# A minibinder for a CRISPR type III-associated protein

The binder covered a surface formed by two helical stretches of the target and the neighbouring loops and strand, where hydrophobic side chains lay among polar and charged ones. The target was a CRISPR type III-associated protein domain-containing protein from Eubacteriales. All structures were computed, and each mutation's effect was inferred from those predictions rather than measured.

Target sequence: MKKTYDIKLSLLSAMHINGGVSANNKRLVVKLDGSSYVPATLLKGIIRANFEMLVNTFEPQNIGISASLFGSEGYNRSHVILDNLTSEQNIPLENRAGNAVDRYTRKVLDKALVFSEVTSRFDLEGDPSAFSGEMTVYYNDETKKYEKYLVNAVKMISCVGTGKSRGLGFAEVTVNEKTC

Starting binder: SSLEERFERILKGNGEKSEEFIEELNSEEVKEILEKLSERMPENARGIFDFMEEKLEEFPSEEEDDSMLERIKKLLSKQLGIFKRDIRRKERSQ

Co-folded model of the target and the binder:
């Protein structure tokens, strides 16, 4: 009982998915082969949280179905297999700067500029940045009853990454079952 | 004032807070609000409101209505906040 869905995430703002810190204390975004992408593990975690929210709203007694779909500790593996979302667009990175403040004087420190990368909302041609991949789900007789919960859990995604309070990470996500 | 008038004021950000407005709704009023939200959403985003309405209709009328209705109201409050943000973003892009 396998179903495959096309997932597309389109940016509505710049995005920062943490990719570590450079030797110069620059906050990097996560990259695959030098390009921005949306990690499958990050996105699957958001989808699971949304799925559990829906189940807890309508069928709290059946929350155990989440482990049947997404797995649990031990040998209970996930039946939801999500690709990294990648892009064929030329999506630039932007640098954002901030200041550190001396905690005793509350003044800007002379050497305390902190740089962070963000993934641009627009590619080099001026088009909105978008990332795509597949979600494959291996349903059984019990979990197939929750397909609408899962599909809506994906549709509910509105933000990814960090910096929501600074206007980062807003996105629109679409999900469509593949017909081939 | 009518439910529709109160809802329109909530969308404009005037008057009572979304949580206070939703708290006092009965099941039928929640269904009406979900329907209005679905009509206003772009196609890709309306599914959650349609889903919530479908589930509210499937619930047996004499069992657990109060606790399920309260959980639905919490979810609706979250989604309404997102919806208001999306409306404002659309207006600025026009």
């Amino acid at each position: 009982m396998k179903k495959t869905y096309d997932i597309k995430l389109s940016l509505l703002s710049a995005m920062h998915i943490n990719g570590g810190v450079s030797a110069n204390n620059k906050r990097l975004v996560v990259k695959l082969d030098g390009s921005s992408y949306v990690p499958a593990t990050l996105l699957k975690g958001i989808i699971r949280a949304n799925f559990e929210m829906l189940v807890n709203t309508f069928e709290p007694q059946n929350i155990g179905i989440s482990a049947s779909l997404f797995g649990s500790e031990g040998y209970n593996r996930s039946h939801v297999i999500l690709d990294n979302l990648t892009s064929e667009q030329n999506i630039p990175l932007e640098n954002r700067a901030g200041n550190a403040v001396d905690r005793y004087t509350r003044k800007v420190l002379d050497k305390a500029l902190v740089f962070s990368e963000v993934t641009s909302r627009f590619d080099l041609e001026g088009d909105p940045s978008a990332f795509s991949g597949e979600m494959t789900v291996y349903y059984n007789d019990e979990t197939k009853k929750y397909e609408k919960y899962l599909v809506n859990a994906v549709k509910m995604i509105s933000c990814v990454g960090t910096g929501k309070s600074r206007g980062l990470g807003f996105a629109e996500v679409t999900v469509n079952e593949k017909t081939c | 004032s009518s439910l529709e008038e109160r809802f329109e004021r909530i969308l404009k950000g005037n008057g009572e807070k979304s949580e206070e407005f939703i708290e006092e709704l009965n099941s039928e009023e929640v269904k009406e609000i979900l329907e209005k939200l679905s009509e206003r959403m772009p196609e890709n985003a309306r599914g959650i409101f349609d889903f919530m309405e479908e589930k509210l209709e499937e619930f047996p009328s004499e069992e657990e209505d109060d606790s399920m209705l309260e959980r639905i109201k919490k979810l609706l409050s979250k989604q309404l906040g997102i919806f208001k943000r999306d409306i404002r973003r659309k207006e600025r892009s026009q």

Each trial mutated the reference, meaning the best binder up to that point, and was compared with it.

## Trial 1. K78I

The binder's K78, in helix 5, only grazed the target's M53. With K78I, predicted binding held steady, and the starting design remained the reference. Isoleucine made the same faint contact, so the added hydrophobicity apparently found little to bury.

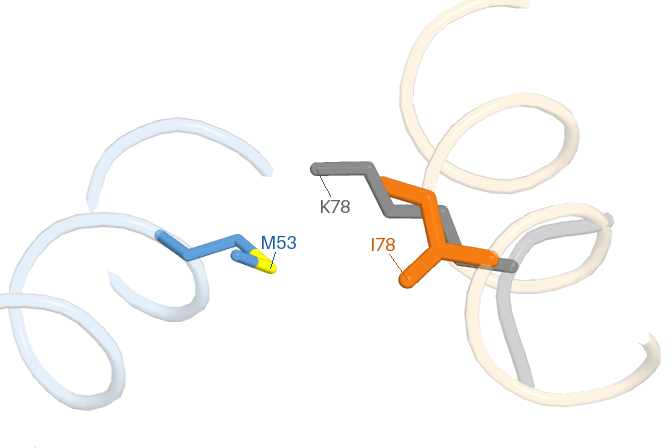
K78I beside the target's M53, with the old side chain gray, the new one orange and target residues blue. Throughout, dashed lines are the polar contacts of just the one model drawn; the discussion ignores those that don't recur across predictions.

## Trial 2. N44D

The binder's loop residue N44 hydrogen-bonded to the target's E172 and rested against its T174. As a result of N44D, predicted affinity increased, and this variant became the reference.

Aspartate kept no lasting contact with the target. In helix 5, however, the binder's R85 gained a hydrogen bond to the backbone of target S158, while its D86 and K90 met target L12. The benefit may have been indirect, with the loop's release letting the helix settle closer.

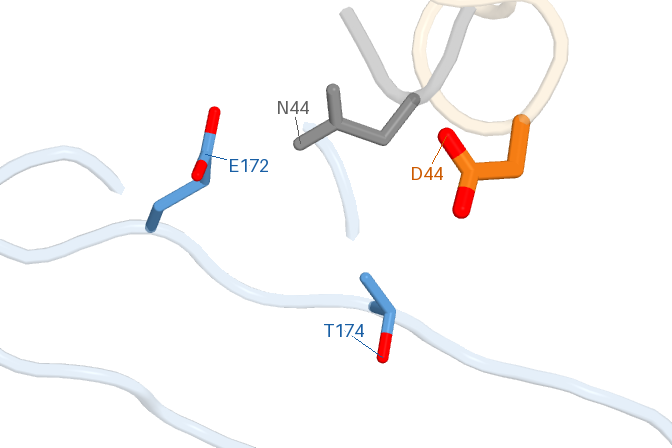
N44D with the target's E172 and T174.

## Trial 3. M52W

The binder's M52, in helix 4, lay against the target's F58. One would expect the M52W variant to bind far more weakly than the reference, and it was dropped. Tryptophan still touched target F58, and the binder's I48 additionally reached target K155. These contacts did not explain the loss, though the rigid ring may have fitted poorly where flexible methionine could adapt.

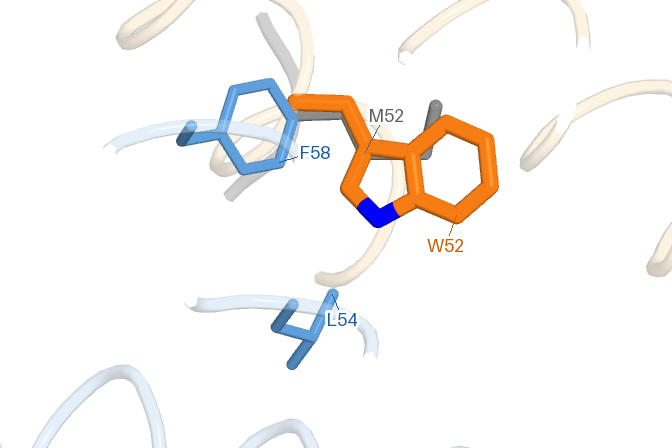
M52W with the target's L54 and F58.

## Trial 4. I48V + I72L + R89L

In helix 4, the binder's I48 touched the target's L54 and M156 and made a backbone hydrogen bond to its N152. In helix 5, I72 met target F58, and R89 lay against target L12 and F170. With I48V + I72L + R89L, predicted binding improved, and all three mutations entered the reference.

V48 lost target L54 but kept its other partners, and L72 still met target F58. L89 retained both hydrophobic neighbours and added a backbone hydrogen bond to target R121, while the binder's R85 settled against target S158. Leucine plausibly suited this greasy patch better than a positive charge near the target's arginine, but no mutation could be credited individually.

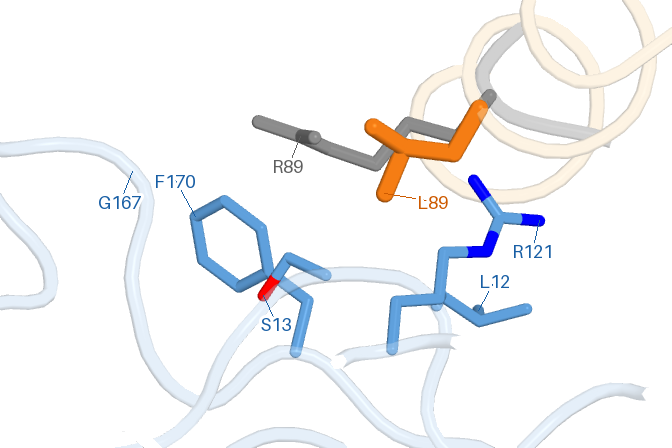
R89L among the target's L12, R121 and F170.

## Trial 5. F51Y + M52R + K55L

In helix 4, the binder's F51 nestled among the target's L54, F58, K148, Y149 and N152. M52 touched target F58, and K55 touched target F58 and Y149. As a result of F51Y + M52R + K55L, predicted affinity fell sharply, and the set was discarded. The complex could not be modelled reliably. A hydroxyl or a charge in this hydrophobic cluster may have been costly, but the effects were inseparable.

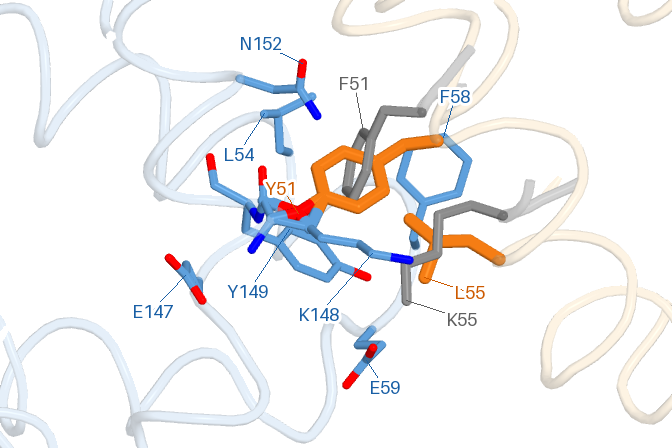
F51Y and K55L near the target's L54, F58, K148, Y149 and N152.

## Trial 6. Q79M

The binder's Q79, in helix 5, rested on the target's M156. One would expect the Q79M variant to bind more weakly, so glutamine stayed.

Methionine kept that contact, and the binder's P42, D44 and L72 gained target E172, T174 and T57, respectively. However, its F51 lost target F58, its I82 lost target S158, and its R85 lost the hydrogen bond to that serine's backbone. A seemingly natural hydrophobic pairing may have shifted the binder unfavorably.

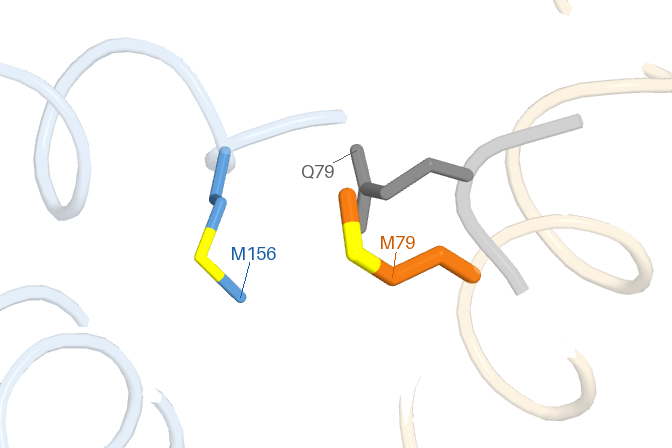
Q79M beside the target's M156.

## Trial 7. R71Y + R85N + L89I

Along helix 5, the binder's R71 hydrogen-bonded to the backbone of target N56 and T57 and touched target T57 and P60. R85 bonded to the backbone of target S158 and leaned on target F170, while L89 engaged target L12, F170 and R121. With R71Y + R85N + L89I, predicted binding deteriorated greatly, leaving the reference unchanged. No dependable binding mode emerged. Removing both arginines, whose long side chains can reach backbone carbonyls, was a plausible but unproven cause.

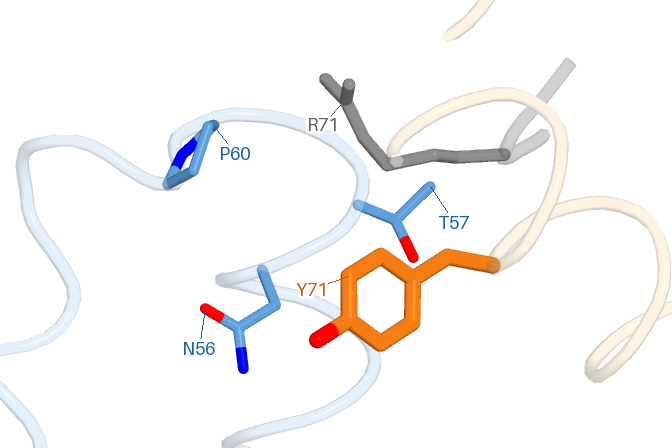
R71Y with the target's N56, T57 and P60.

## Trial 8. A45M

The binder's A45 sat in a loop without any persistent target contact. After A45M, predicted affinity held, and the mutation was not adopted. Methionine found no partner either, probably because the position lay too far from the target.

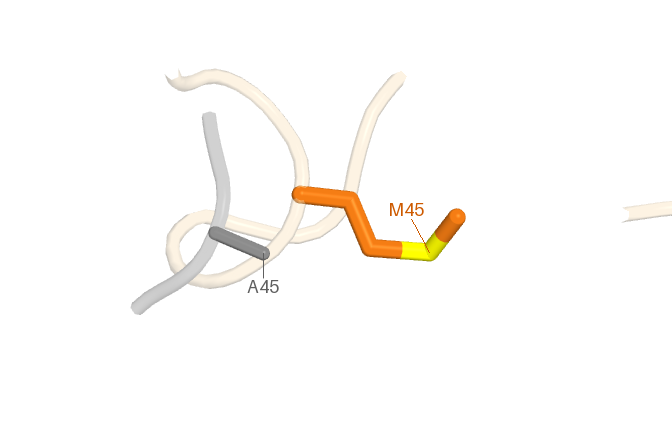
A45M, with no target residue near enough to be drawn.

## Trial 9. L75E

The binder's L75, in helix 5, fitted against the target's M53, L54 and T57. One would expect the L75E variant to bind far more weakly, and leucine was retained. The prediction could not place the binder with confidence. Glutamate would probably have had to shed water on a largely nonpolar surface without a compensating charge.

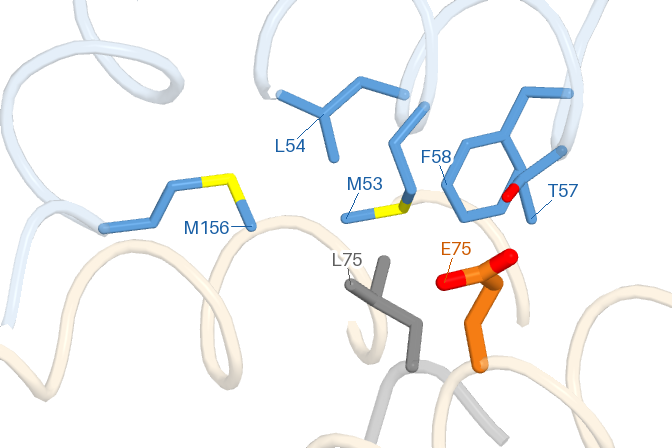
L75E among the target's M53, L54, T57, F58 and M156.

## Trial 10. L72A

The binder's L72 pressed against the target's F58 from helix 5. With L72A, predicted binding deteriorated severely, and the reference stood. The binder's position became uncertain. Isoleucine and leucine had both served here, suggesting that alanine was too small to cover the ring or support the binder's own core.

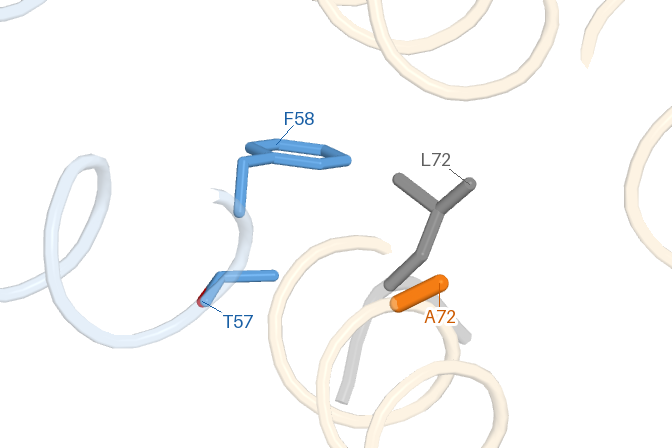
L72A beside the target's T57 and F58.

## Trial 11. F51R

The binder's F51 bridged the target's two helical stretches, touching L54 and F58 on one and K148, Y149 and N152 on the other. As a result of F51R, predicted affinity dropped steeply, and the variant was set aside. No trustworthy arrangement was found. Arginine likely sacrificed aromatic packing while bringing positive charge into a hydrophobic pocket beside target K148.

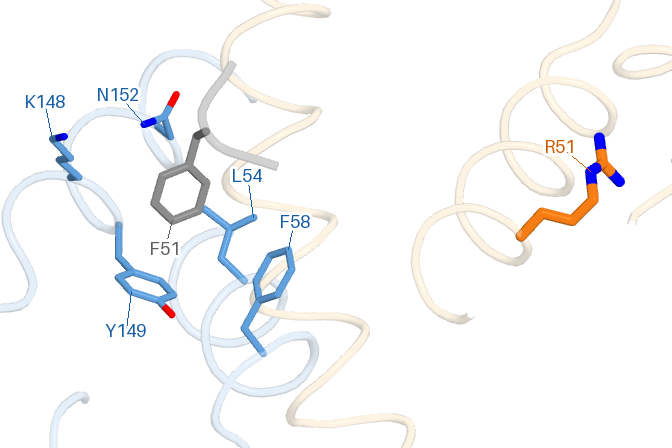
F51R, laid onto the earlier design's pose, with the target's L54, F58, K148, Y149 and N152.

## Trial 12. E54R + L72A + K90R

The binder's E54, in helix 4, formed a salt bridge with target K148, and L72 touched target F58. K90, in helix 5, lay on target L12 and paired with target E172. One would expect the E54R + L72A + K90R variant to bind much more weakly, and it was not kept.

Neither new arginine held a contact, and A72 merely brushed target T57. The binder's R71 and R85 also lost their hydrogen bonds to target T57 and S158. Since L72A alone had caused a large predicted loss, the cost of the broken salt bridges remained unknown.

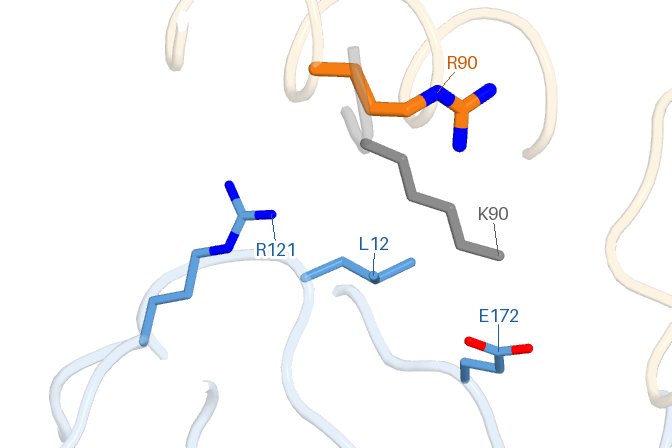
K90R near the target's L12, R121 and E172.

## Trial 13. K55E

The binder's K55 lay across the target's F58 and Y149. With K55E, predicted binding held steady, and the reference kept its lysine. Glutamate preserved both contacts and hydrogen-bonded to target Y149, but approached the like-charged target E59. Attraction and repulsion may have cancelled, with either side chain's aliphatic stem supplying the packing.

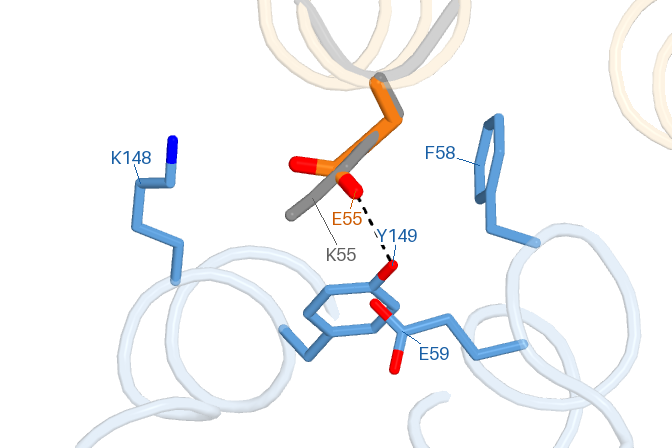
K55E with the target's F58, E59 and Y149.

## Trial 14. G47D + F51I + L89V

The binder's G47, in helix 4, skimmed target N152 and K155. F51 filled the pocket beside target L54 and F58, and L89 engaged target L12, F170 and R121. As a result of G47D + F51I + L89V, predicted affinity decreased greatly, and none was retained.

D47 gained a salt bridge with target K155, but I51 no longer reached target L54, and V89 lost the backbone hydrogen bond to target R121. The binder's K55 and K90 also left target Y149 and L12, respectively. Smaller hydrophobic side chains may have loosened both patches, though no mutation was isolated.

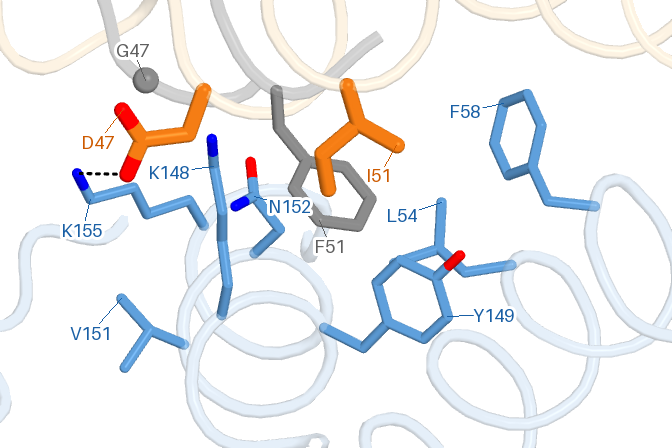
F51I and G47D near the target's L54, F58, N152 and K155.

## Trial 15. R71S + K78R + R85Q

The binder's R71 bonded to the backbone of target N56 and T57, R85 bonded to that of target S158, and K78 grazed target M53. One would expect the R71S + K78R + R85Q variant to bind far more weakly, so the reference was unchanged.

R78 met target M53 and hydrogen-bonded to target N50. S71 and Q85 still touched target T57 and F170, respectively, but their bonds to the target backbone were gone. As in trial 7, this suggested that the original arginines were anchors, without separating their contributions.

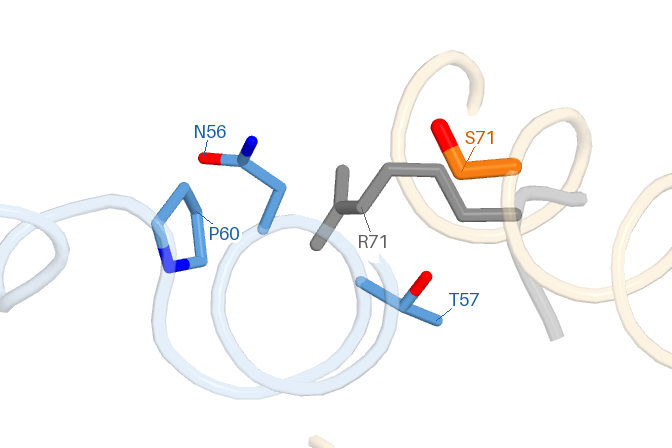
R71S with the target's N56, T57 and P60.

## Trial 16. L75Y + I82T + R85F

In helix 5, the binder's L75 touched target M53, L54 and T57, I82 rested on target S158, and R85 engaged target S158 and F170. With L75Y + I82T + R85F, predicted binding deteriorated sharply, and the set was rejected.

Y75 exchanged target L54 and T57 for M156, T82 made only glancing contacts, and F85 kept only target F170. The binder's F51 also lost target F58, and its L89 lost the bond to target R121. Together, the altered shapes probably unseated the helix.

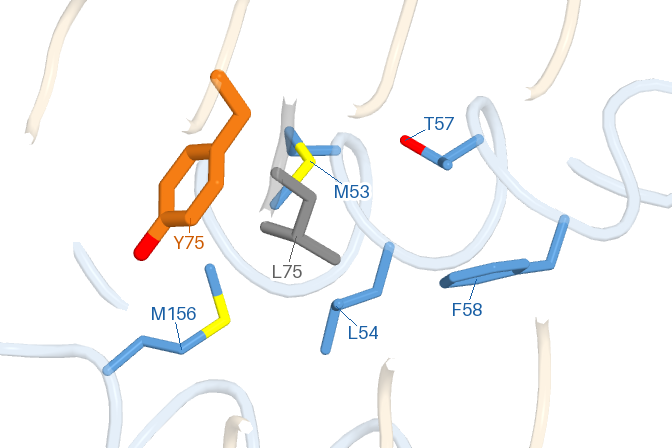
L75Y among the target's M53, L54, T57 and M156.

## Trial 17. D86M + K90H + S93Q

Near the end of helix 5, the binder's D86 and K90 touched target L12, K90 formed a salt bridge with target E172, and S93 hydrogen-bonded to target R121. As a result of D86M + K90H + S93Q, predicted affinity fell steeply, and the reference stayed.

All three kept their partners, and M86 also reached target E172, but H90 replaced the salt bridge with a hydrogen bond. The binder's R85 left target S158, and its F51 left target F58. Local gains may have come at the expense of the overall fit.

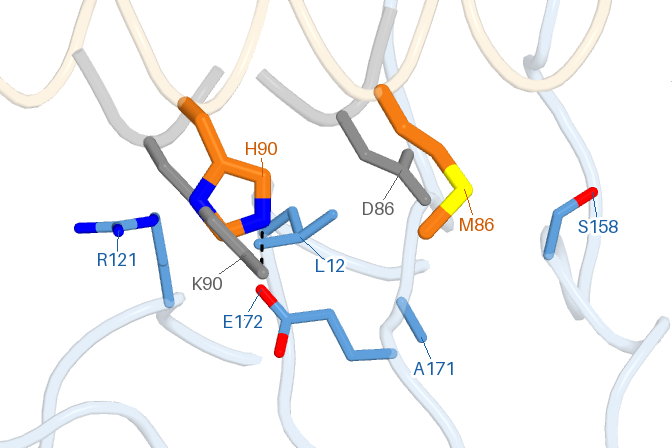
K90H and D86M near the target's L12, R121 and E172.

## What the predictions favor

The best design came from trial 4. It carried N44D + I48V + I72L + R89L, had a confidently modelled interface, and was predicted to bind better than the start.

Final binder: SSLEERFERILKGNGEKSEEFIEELNSEEVKEILEKLSERMPEDARGVFDFMEEKLEEFPSEEEDDSMLERLKKLLSKQLGIFKRDIRLKERSQ

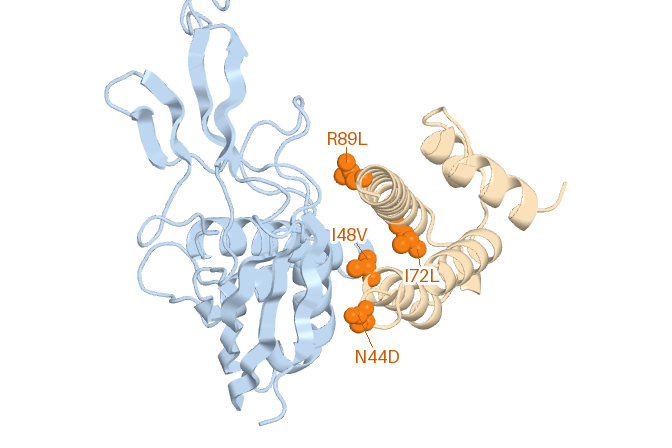
The final complex, with the target pale blue, the binder pale orange and side chains differing from the start as orange spheres.

The predictions favored a close hydrophobic fit around the target's M53, L54 and F58, supplied by the binder's aromatic F51, flexible M52 and sizeable aliphatic residues at 72 and 75. A second patch paired binder L89 with target L12 and F170. Less certainly, because they changed only in combinations, binder R71 and R85 appeared to anchor the target's backbone, while binder E54 and K90 complemented target K148 and E172.

At the margins, the binder did better with aspartate than asparagine at 44 and with glutamine than methionine at 79, and it tolerated the changes tried at 45, 55 and 78. The predictions argued against charge at binder positions 51 and 75, tryptophan at 52, alanine at 72, and new contacts gained at the expense of the central packing or the backbone hydrogen bonds.